Nanobody substitutions against a Pseudomonas ketopantoate reductase C-terminal domain-containing protein

Target sequence: MTQDIAGSQRHPPSNFAKTPIDEMGLPPHLLNELQVQLDKIHTDATHEMLVHDLIYAKGLLRGLEVGKVLPTSQCLNLLELIENAYVNRDAQLRHGTV

Starting nanobody (VHH) sequence: QVQLVESGGRLVQTGGSLRLSCAASGDTSSIFLTGWFRQAPGKEREFVAAIGRNLGNTYYADSVAGRFTISRDNAKNTVALQMNSLKPEDTAIYYCAAYAPNGPLPPLFYWGQGTQVTVSS

Co-folded model of the target and the binder:
Amino acid sequence: MTQDIAGSQRHPPSNFAKTPIDEMGLPPHLLNELQVQLDKIHTDATHEMLVHDLIYAKGLLRGLEVGKVLPTSQCLNLLELIENAYVNRDAQLRHGTV
Amino acid sequence: QVQLVESGGRLVQTGGSLRLSCAASGDTSSIFLTGWFRQAPGKEREFVAAIGRNLGNTYYADSVAGRFTISRDNAKNTVALQMNSLKPEDTAIYYCAAYAPNGPLPPLFYWGQGTQVTVSS
Repeated sequence: MTQDIAGSQRHPPSNFAKTPIDEMGLPPHLLNELQVQLDKIHTDATHEMLVHDLIYAKGLLRGLEVGKVLPTSQCLNLLELIENAYVNRDAQLRHGTV
Repeated sequence: QVQLVESGGRLVQTGGSLRLSCAASGDTSSIFLTGWFRQAPGKEREFVAAIGRNLGNTYYADSVAGRFTISRDNAKNTVALQMNSLKPEDTAIYYCAAYAPNGPLPPLFYWGQGTQVTVSS
């Protein structure tokens, strides 16, 4: 079995929608920027765009953590949201290109 | 490395219940999402359910929503799938799967060897 079979499902997980980021208590300017990054990931049309936007969003989170702008616990929660968005969109792109 | 071992698959009658379990070992501290896929003979593998590590969000395929429940036992490092109201259409090999971060790169994906569930009419 291959390590990349996550995208073989016929339908994307329709309930992969998650805890709304606006319920995390983020400062408004950070909430707005992070929502922009999640929206990009949710709508990327190609795998190449998706990987680029994933890496960008992770870099942003790393900067927020290193700069102590957000607590580590919030950064870990945001990372999970970003990773889940990637997994969901990747599955949609694999299914939708047929 | 992460290793996943499924257990609990067996033959049950229509309308019955079954609980699958997935035990994770290795570098499991990085896993952010664990779940189940299934594959019936002659069909493509399909998503069944998943649970997030930190936020605890659960996700279900439409075909199993309301009948299956995914849960995690953090003390035992296991994820379980409770399957109720089983139908012959649920007959499949069920695979545990997990996603882990890969630095800046897309996540790594792991899965086990599968456990057979057969629902007889």

The site centres on two helical stretches of the target, one bearing Val51, Leu54 and Lys58, the other running through Glu80, Glu83, Asn84, Tyr86 and Val87. The starting binder reaches them with its three CDR loops and also touches the target's N-terminal region. Numbering is sequential along each chain.

All structures and effects here are computed by prediction, and none is measured in a laboratory. Each candidate is compared with the template, the best design up to that point.

1. P106K/Y110F sends predicted binding sharply downward. In the template, CDR3 Pro106 sits against the target's Val51, Leu54 and Tyr86, while binder Tyr110 has no steady contact. The candidate cannot be placed reliably. A charged, flexible lysine probably suits that hydrophobic patch poorly, although the two substitutions are not separated.

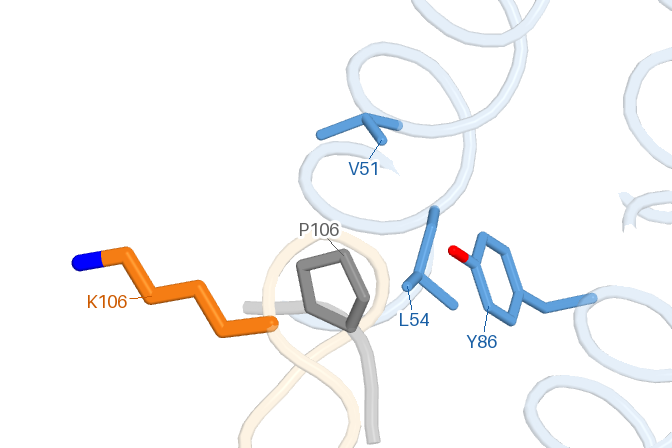
P106K overlaid on the template's pose near target Val51, Leu54 and Tyr86, with the old side chain gray, the new one orange and target residues blue. Throughout, dashed lines are the polar contacts of just the one model drawn; some don't hold up in repeat predictions, and the text doesn't count them.

2. Predicted binding after G52L is greatly reduced. CDR2 Gly52 only grazes the target's Glu80, and the leucine version yields no dependable pose. The larger side chain may not fit the interface as this template arranges it.

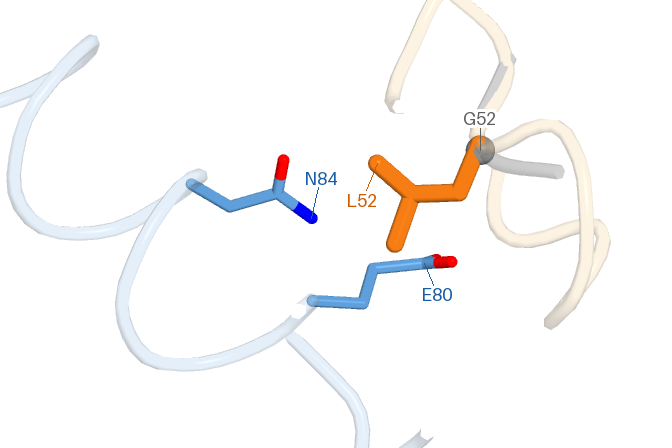
G52L overlaid on the template's pose beside target Glu80 and Asn84.

3. With L33K, the binder is predicted to bind far less tightly. CDR1 Leu33 rests against the target's Phe16, and with lysine the complex becomes uncertain. In this template, the charge may disrupt a useful hydrophobic contact.

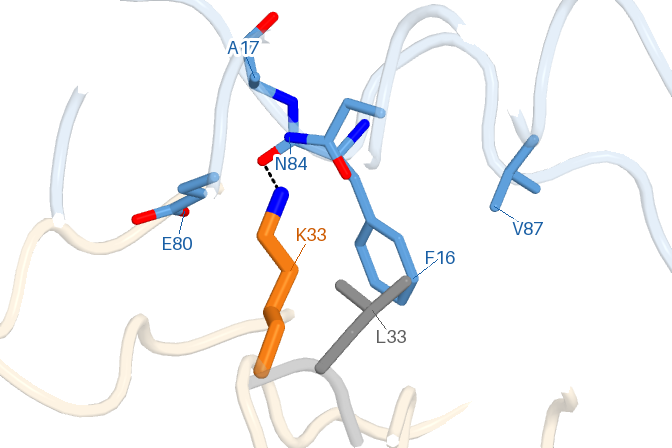
L33K with target Phe16, Glu80, Asn84 and Val87.

4. L33F greatly weakens modelled binding. The binder's Leu33, which meets target Phe16, becomes an aromatic residue, and no reliable pose emerges. Hydrophobic character alone seems insufficient here, so shape may also matter.

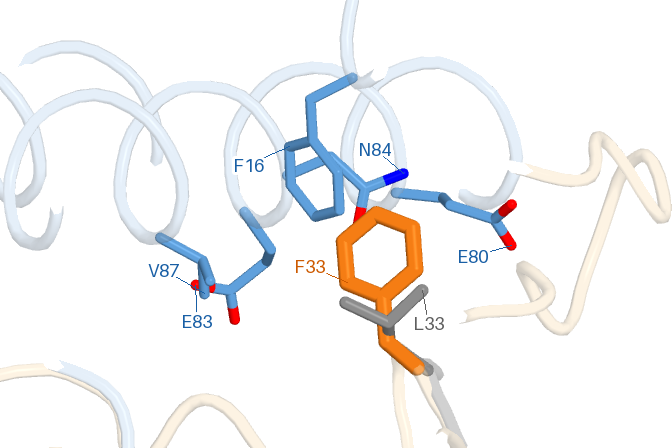
L33F overlaid on the template's pose near target Phe16, Asn84 and Val87.

5. With F32S/P106K introduced, predicted affinity falls steeply. CDR1 Phe32 covers the target's Glu83 and Val87, and CDR3 Pro106 occupies the patch around target Tyr86. Both nonpolar rings give way to polar side chains, and the binder's placement becomes uncertain. Either loss could be responsible.

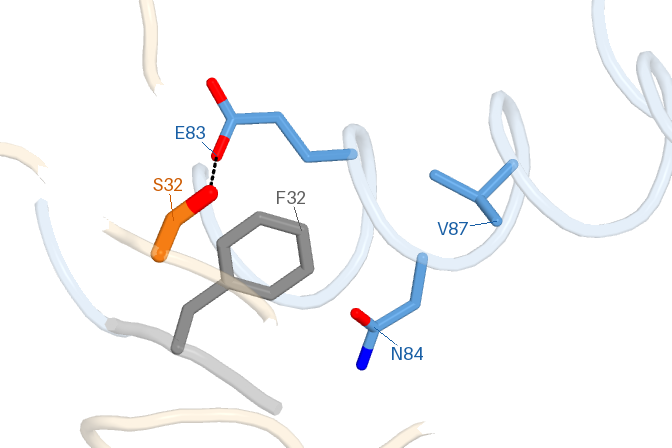
F32S with target Glu83, Asn84 and Val87.

6. R53H/F109Q moves predicted binding in neither direction. CDR2 His53 skims the target's Glu80 as the arginine does. In CDR3, Gln109 gives up the phenylalanine's contacts with target Gln3 and Asp4. The pose shifts, and binder Tyr59 leaves target Asn15. These N-terminal contacts appear dispensable, and the template stays unchanged.

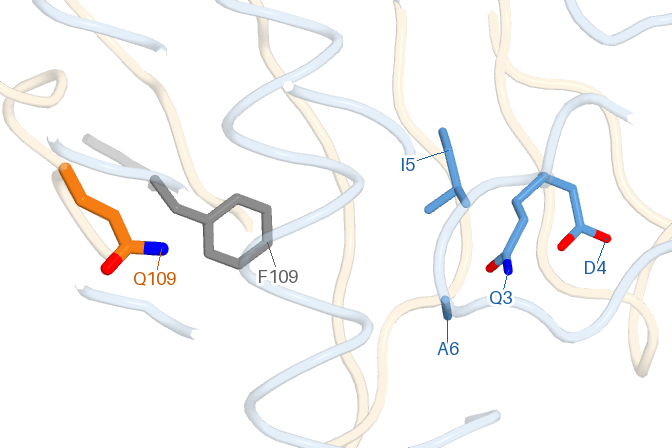
F109Q with target Gln3, Asp4, Ile5 and Ala6.

7. Predicted binding after P101Y/P104F is improved. Both CDR3 prolines lie at the limit of contact, Pro101 near the target's Glu83 and Pro104 near its Ile55 and Lys58. Tyr101 now lies against target Leu79 and Glu83, and Phe104 against target Lys58 and Arg62. The pose adjusts, parting binder Tyr59 from target Asn15. Aromatic rings can cover the nonpolar stems of charged side chains, which plausibly helps at either position. This candidate becomes the template.

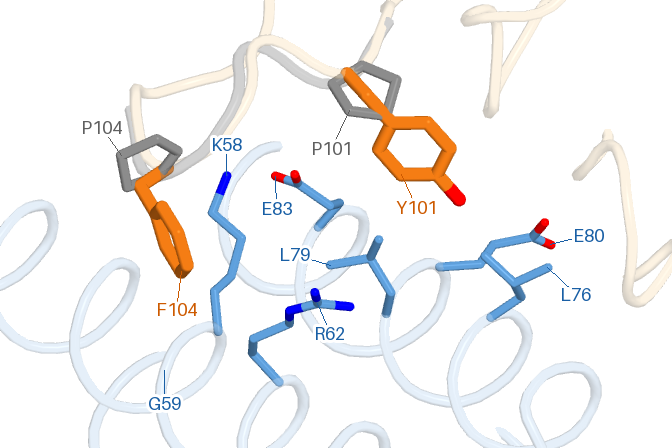
P101Y and P104F with target Lys58, Arg62, Leu79 and Glu83.

8. With G56S/P106N, the binder is expected to bind far less tightly. CDR2 Gly56 only brushes the target's Glu80, whereas CDR3 Pro106 engages target Val51, Leu54 and Tyr86. No trustworthy pose results. Asparagine, like lysine, removes the proline's nonpolar surface and backbone constraint, a likely cost, though Ser56 may contribute.

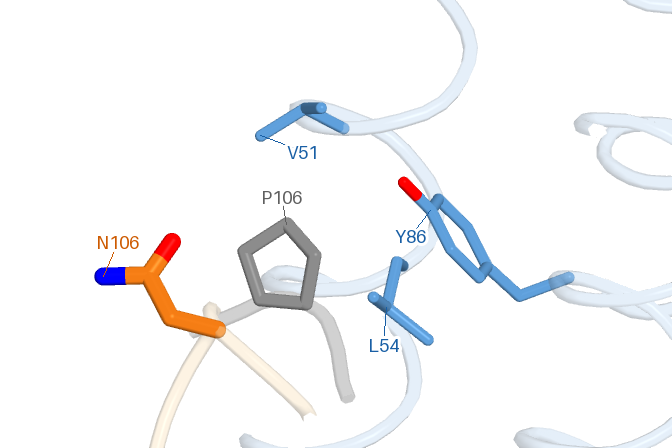
P106N overlaid on the template's pose near target Val51, Leu54 and Tyr86.

9. N54R/Y101N has essentially no effect on predicted binding. CDR2 Arg54 keeps the asparagine's backbone hydrogen bond to target Glu80, lies along target Leu76 and Glu80, and adds hydrogen bonds to target Asn77 and the Ser73 backbone. CDR3 Asn101 trades the tyrosine's packing for a hydrogen bond to target Glu83. As the pose shifts, binder Phe104 loses target Arg62, and binder Leu105 loses its backbone bond to target Lys58. Gains and losses may cancel, and the template is retained.

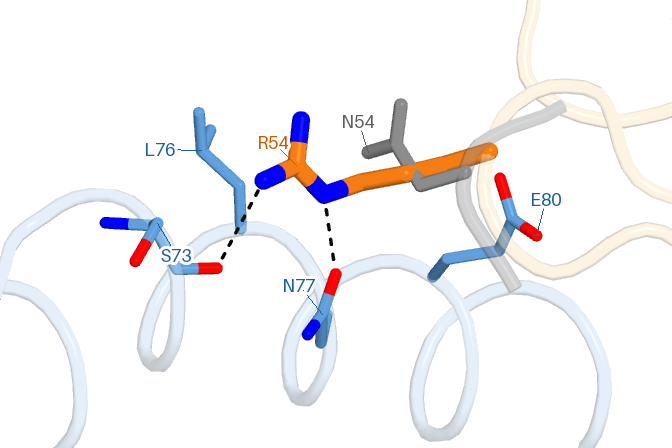
N54R with target Ser73, Leu76, Asn77 and Glu80.

10. With S30R/N57I/Y59F introduced, predicted affinity rises. CDR1 position 30 has no steady contact before or after. In CDR2, Asn57 is by now only marginally near the target's Thr19 and Pro20, and Ile57 settles against Pro20. Binder Phe59 keeps the tyrosine's contact with target Phe16 but lacks its hydrogen bond to target Asn84. Added nonpolar contact may help, but the pose also moves and no substitution is isolated. All three enter the template.

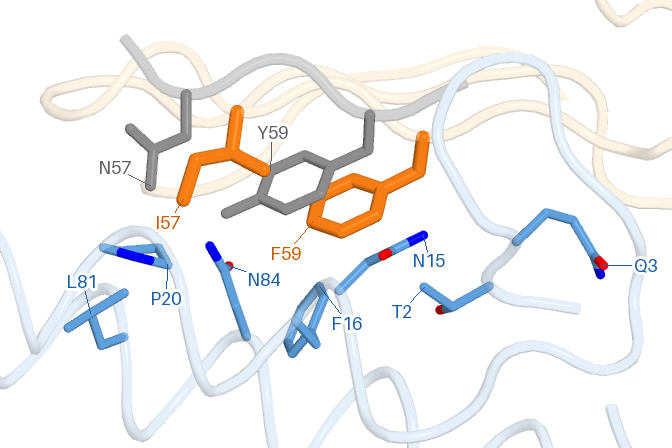
N57I and Y59F with target Phe16, Pro20, Leu81 and Asn84.

11. G52L/F109Q sends predicted binding upward. Where CDR2 Gly52 hardly reaches target Glu80, Leu52 fills in against Glu80 and Asn84. Binder Phe32 and Asn54 gain packing with Glu80, while binder Leu55 loses it. CDR3 position 109 has no steady contact either way, so leucine is the likelier contributor. Given candidate 2, the intervening changes may have made room for it. Both substitutions are carried forward.

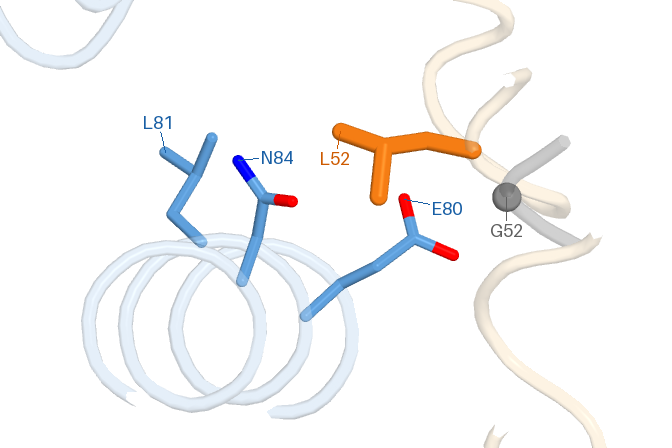
G52L with target Glu80, Leu81 and Asn84.

12. Predicted binding after L33K is improved. In this template CDR1 Leu33 contacts the target's Val87, rather than Phe16 as at the start. Lys33 lies along target Asn84 and hydrogen-bonds to both Asn84 and Asn88, whose amide oxygens are good partners for its amino group. The pose shifts, and binder Phe104 loses a contact with target Gly59. The changed surroundings probably explain the contrast with candidate 3. Lys33 joins the template.

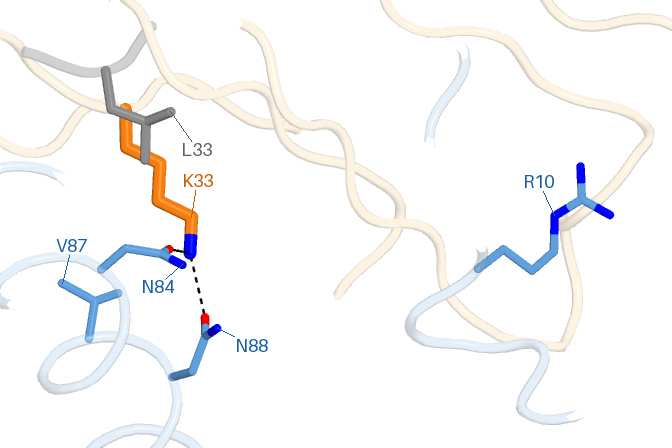
L33K with target Arg10, Asn84, Val87 and Asn88.

13. With F32G/T58N/L105A, the binder is predicted to bind less tightly. CDR1 Phe32 spans the target's Glu80, Glu83 and Val87, whereas glycine only grazes Glu80. CDR2 position 58 remains without steady contact, and CDR3 Ala105 preserves the backbone bond to target Lys58. In the shifted pose, binder Lys33 no longer lies against target Asn84, though binder Phe104 and Pro107 reach target Gly59 and Glu83, respectively. The missing ring is the likeliest cause.

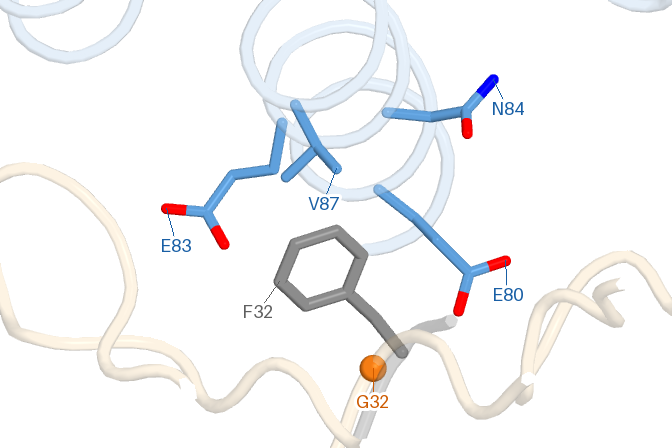
F32G with target Glu80, Glu83, Asn84 and Val87.

14. F32S/I57V weakens modelled binding. CDR1 Ser32 only skims the target's Glu80 and Glu83 and misses Val87. CDR2 Ile57, by now just brushing target Leu81, becomes a valine that meets target Pro20. The pose moves and binder Pro107 gains target Glu83, but these additions apparently cannot make up for the phenylalanine's broad surface.

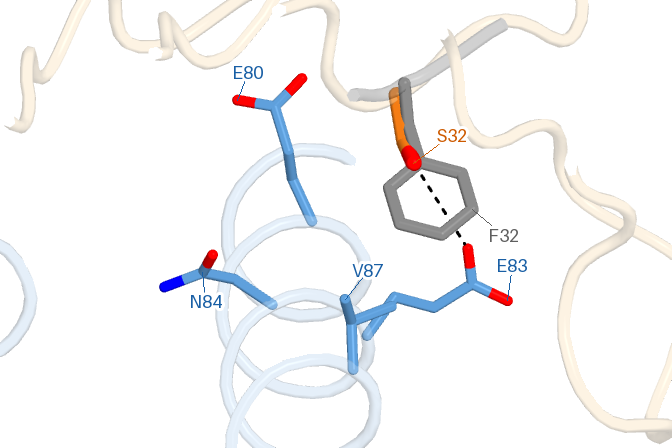
F32S with target Glu80, Glu83, Asn84 and Val87.

15. With L52G/I57N introduced, predicted affinity falls steeply. Both CDR2 positions revert to their starting residues. Gly52 gives up the leucine's packing against target Glu80 and Asn84. Asn57 touches target Pro20, replacing the isoleucine's faint contact with Leu81, and the shifted pose brings binder Leu55 against target Met24 and Glu80. The design seems now to depend on Leu52, though the two reversions are tested only together.

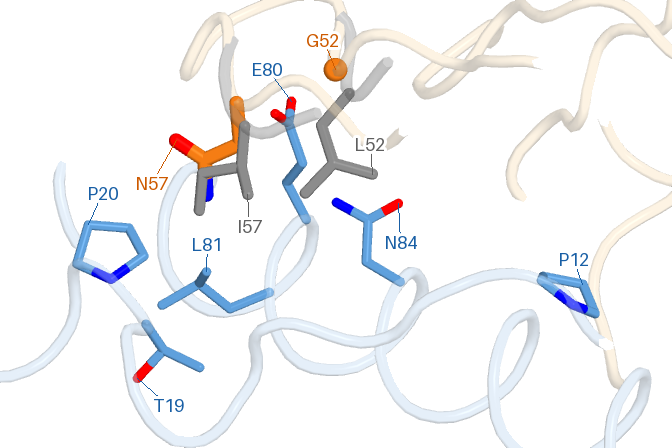
L52G and I57N with target Pro20, Glu80, Leu81 and Asn84.

16. R53Y/F59Y leaves predicted binding about level. In CDR2, Tyr53 forms a backbone hydrogen bond to target Glu80, which the arginine hardly touches. Tyr59 exchanges the phenylalanine's packing against target Asn84 for a hydrogen bond to it, and also meets target Ser8. The pose shifts and binder Phe32 loses target Val87, perhaps offsetting the new bonds. The template stands.

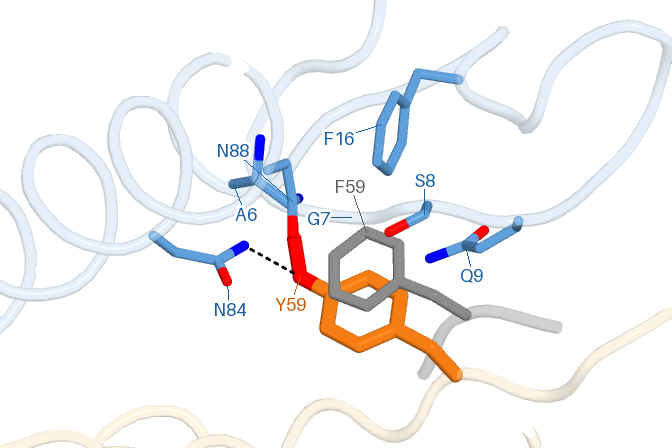
F59Y with target Ser8, Phe16, Asn84 and Asn88.

The best design overall is candidate 12, which carries S30R/L33K/G52L/N57I/Y59F/P101Y/P104F/F109Q. It is predicted to bind far better than the starting nanobody, and its interface is modelled with confidence.

Final sequence: QVQLVESGGRLVQTGGSLRLSCAASGDTSRIFKTGWFRQAPGKEREFVAAILRNLGITFYADSVAGRFTISRDNAKNTVALQMNSLKPEDTAIYYCAAYAYNGFLPPLQYWGQGTQVTVSS

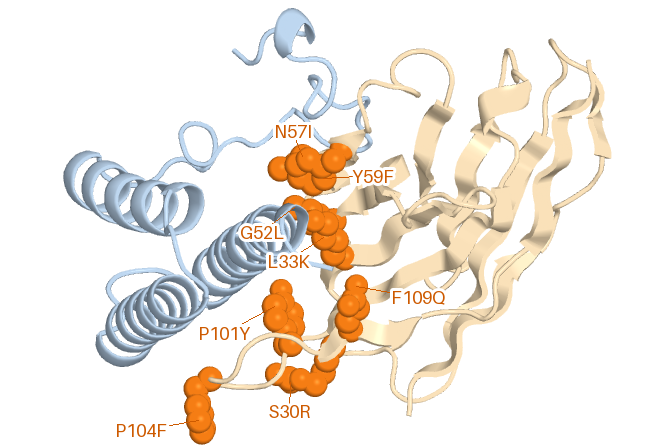
The final complex, with the target pale blue, the binder pale orange and side chains that differ from the start as orange spheres.

The predictions favor a binder that covers the target's helix from Asn77 to Asn88 with substantial side chains. On the binder, that means an aromatic Phe32 across target Glu80, Glu83 and Val87, an aliphatic Leu52 against Glu80 and Asn84, and Lys33 donating hydrogen bonds to Asn84 and Asn88. Leu52 and Lys33 are favored only in the remodelled interface, since each is strongly disfavored in the starting design. Binder Leu55, Phe59, Tyr99 and Tyr101 extend the coverage to target Leu81, Asn84, Val87 and Leu79, respectively.

The target's hydrophobic patch of Val51, Leu54 and Tyr86 appears to want the compact, nonpolar Pro106, with Pro107 beside it. Backbone hydrogen bonds link binder Asn54 and Leu55 to target Glu80, and binder Gly103 and Leu105 to target Lys58. Binder positions 53 and 109 seem tolerant. Phe104 arrives in a favorable pair but is not among the final design's firm contacts.

The predictions argue against polar residues at binder position 106, small ones at 32, and a return to glycine at 52 in the remodelled interface, although each of these is seen only alongside other substitutions. Extra hydrogen bonds bring no predicted gain in the candidates that lose existing packing to make them.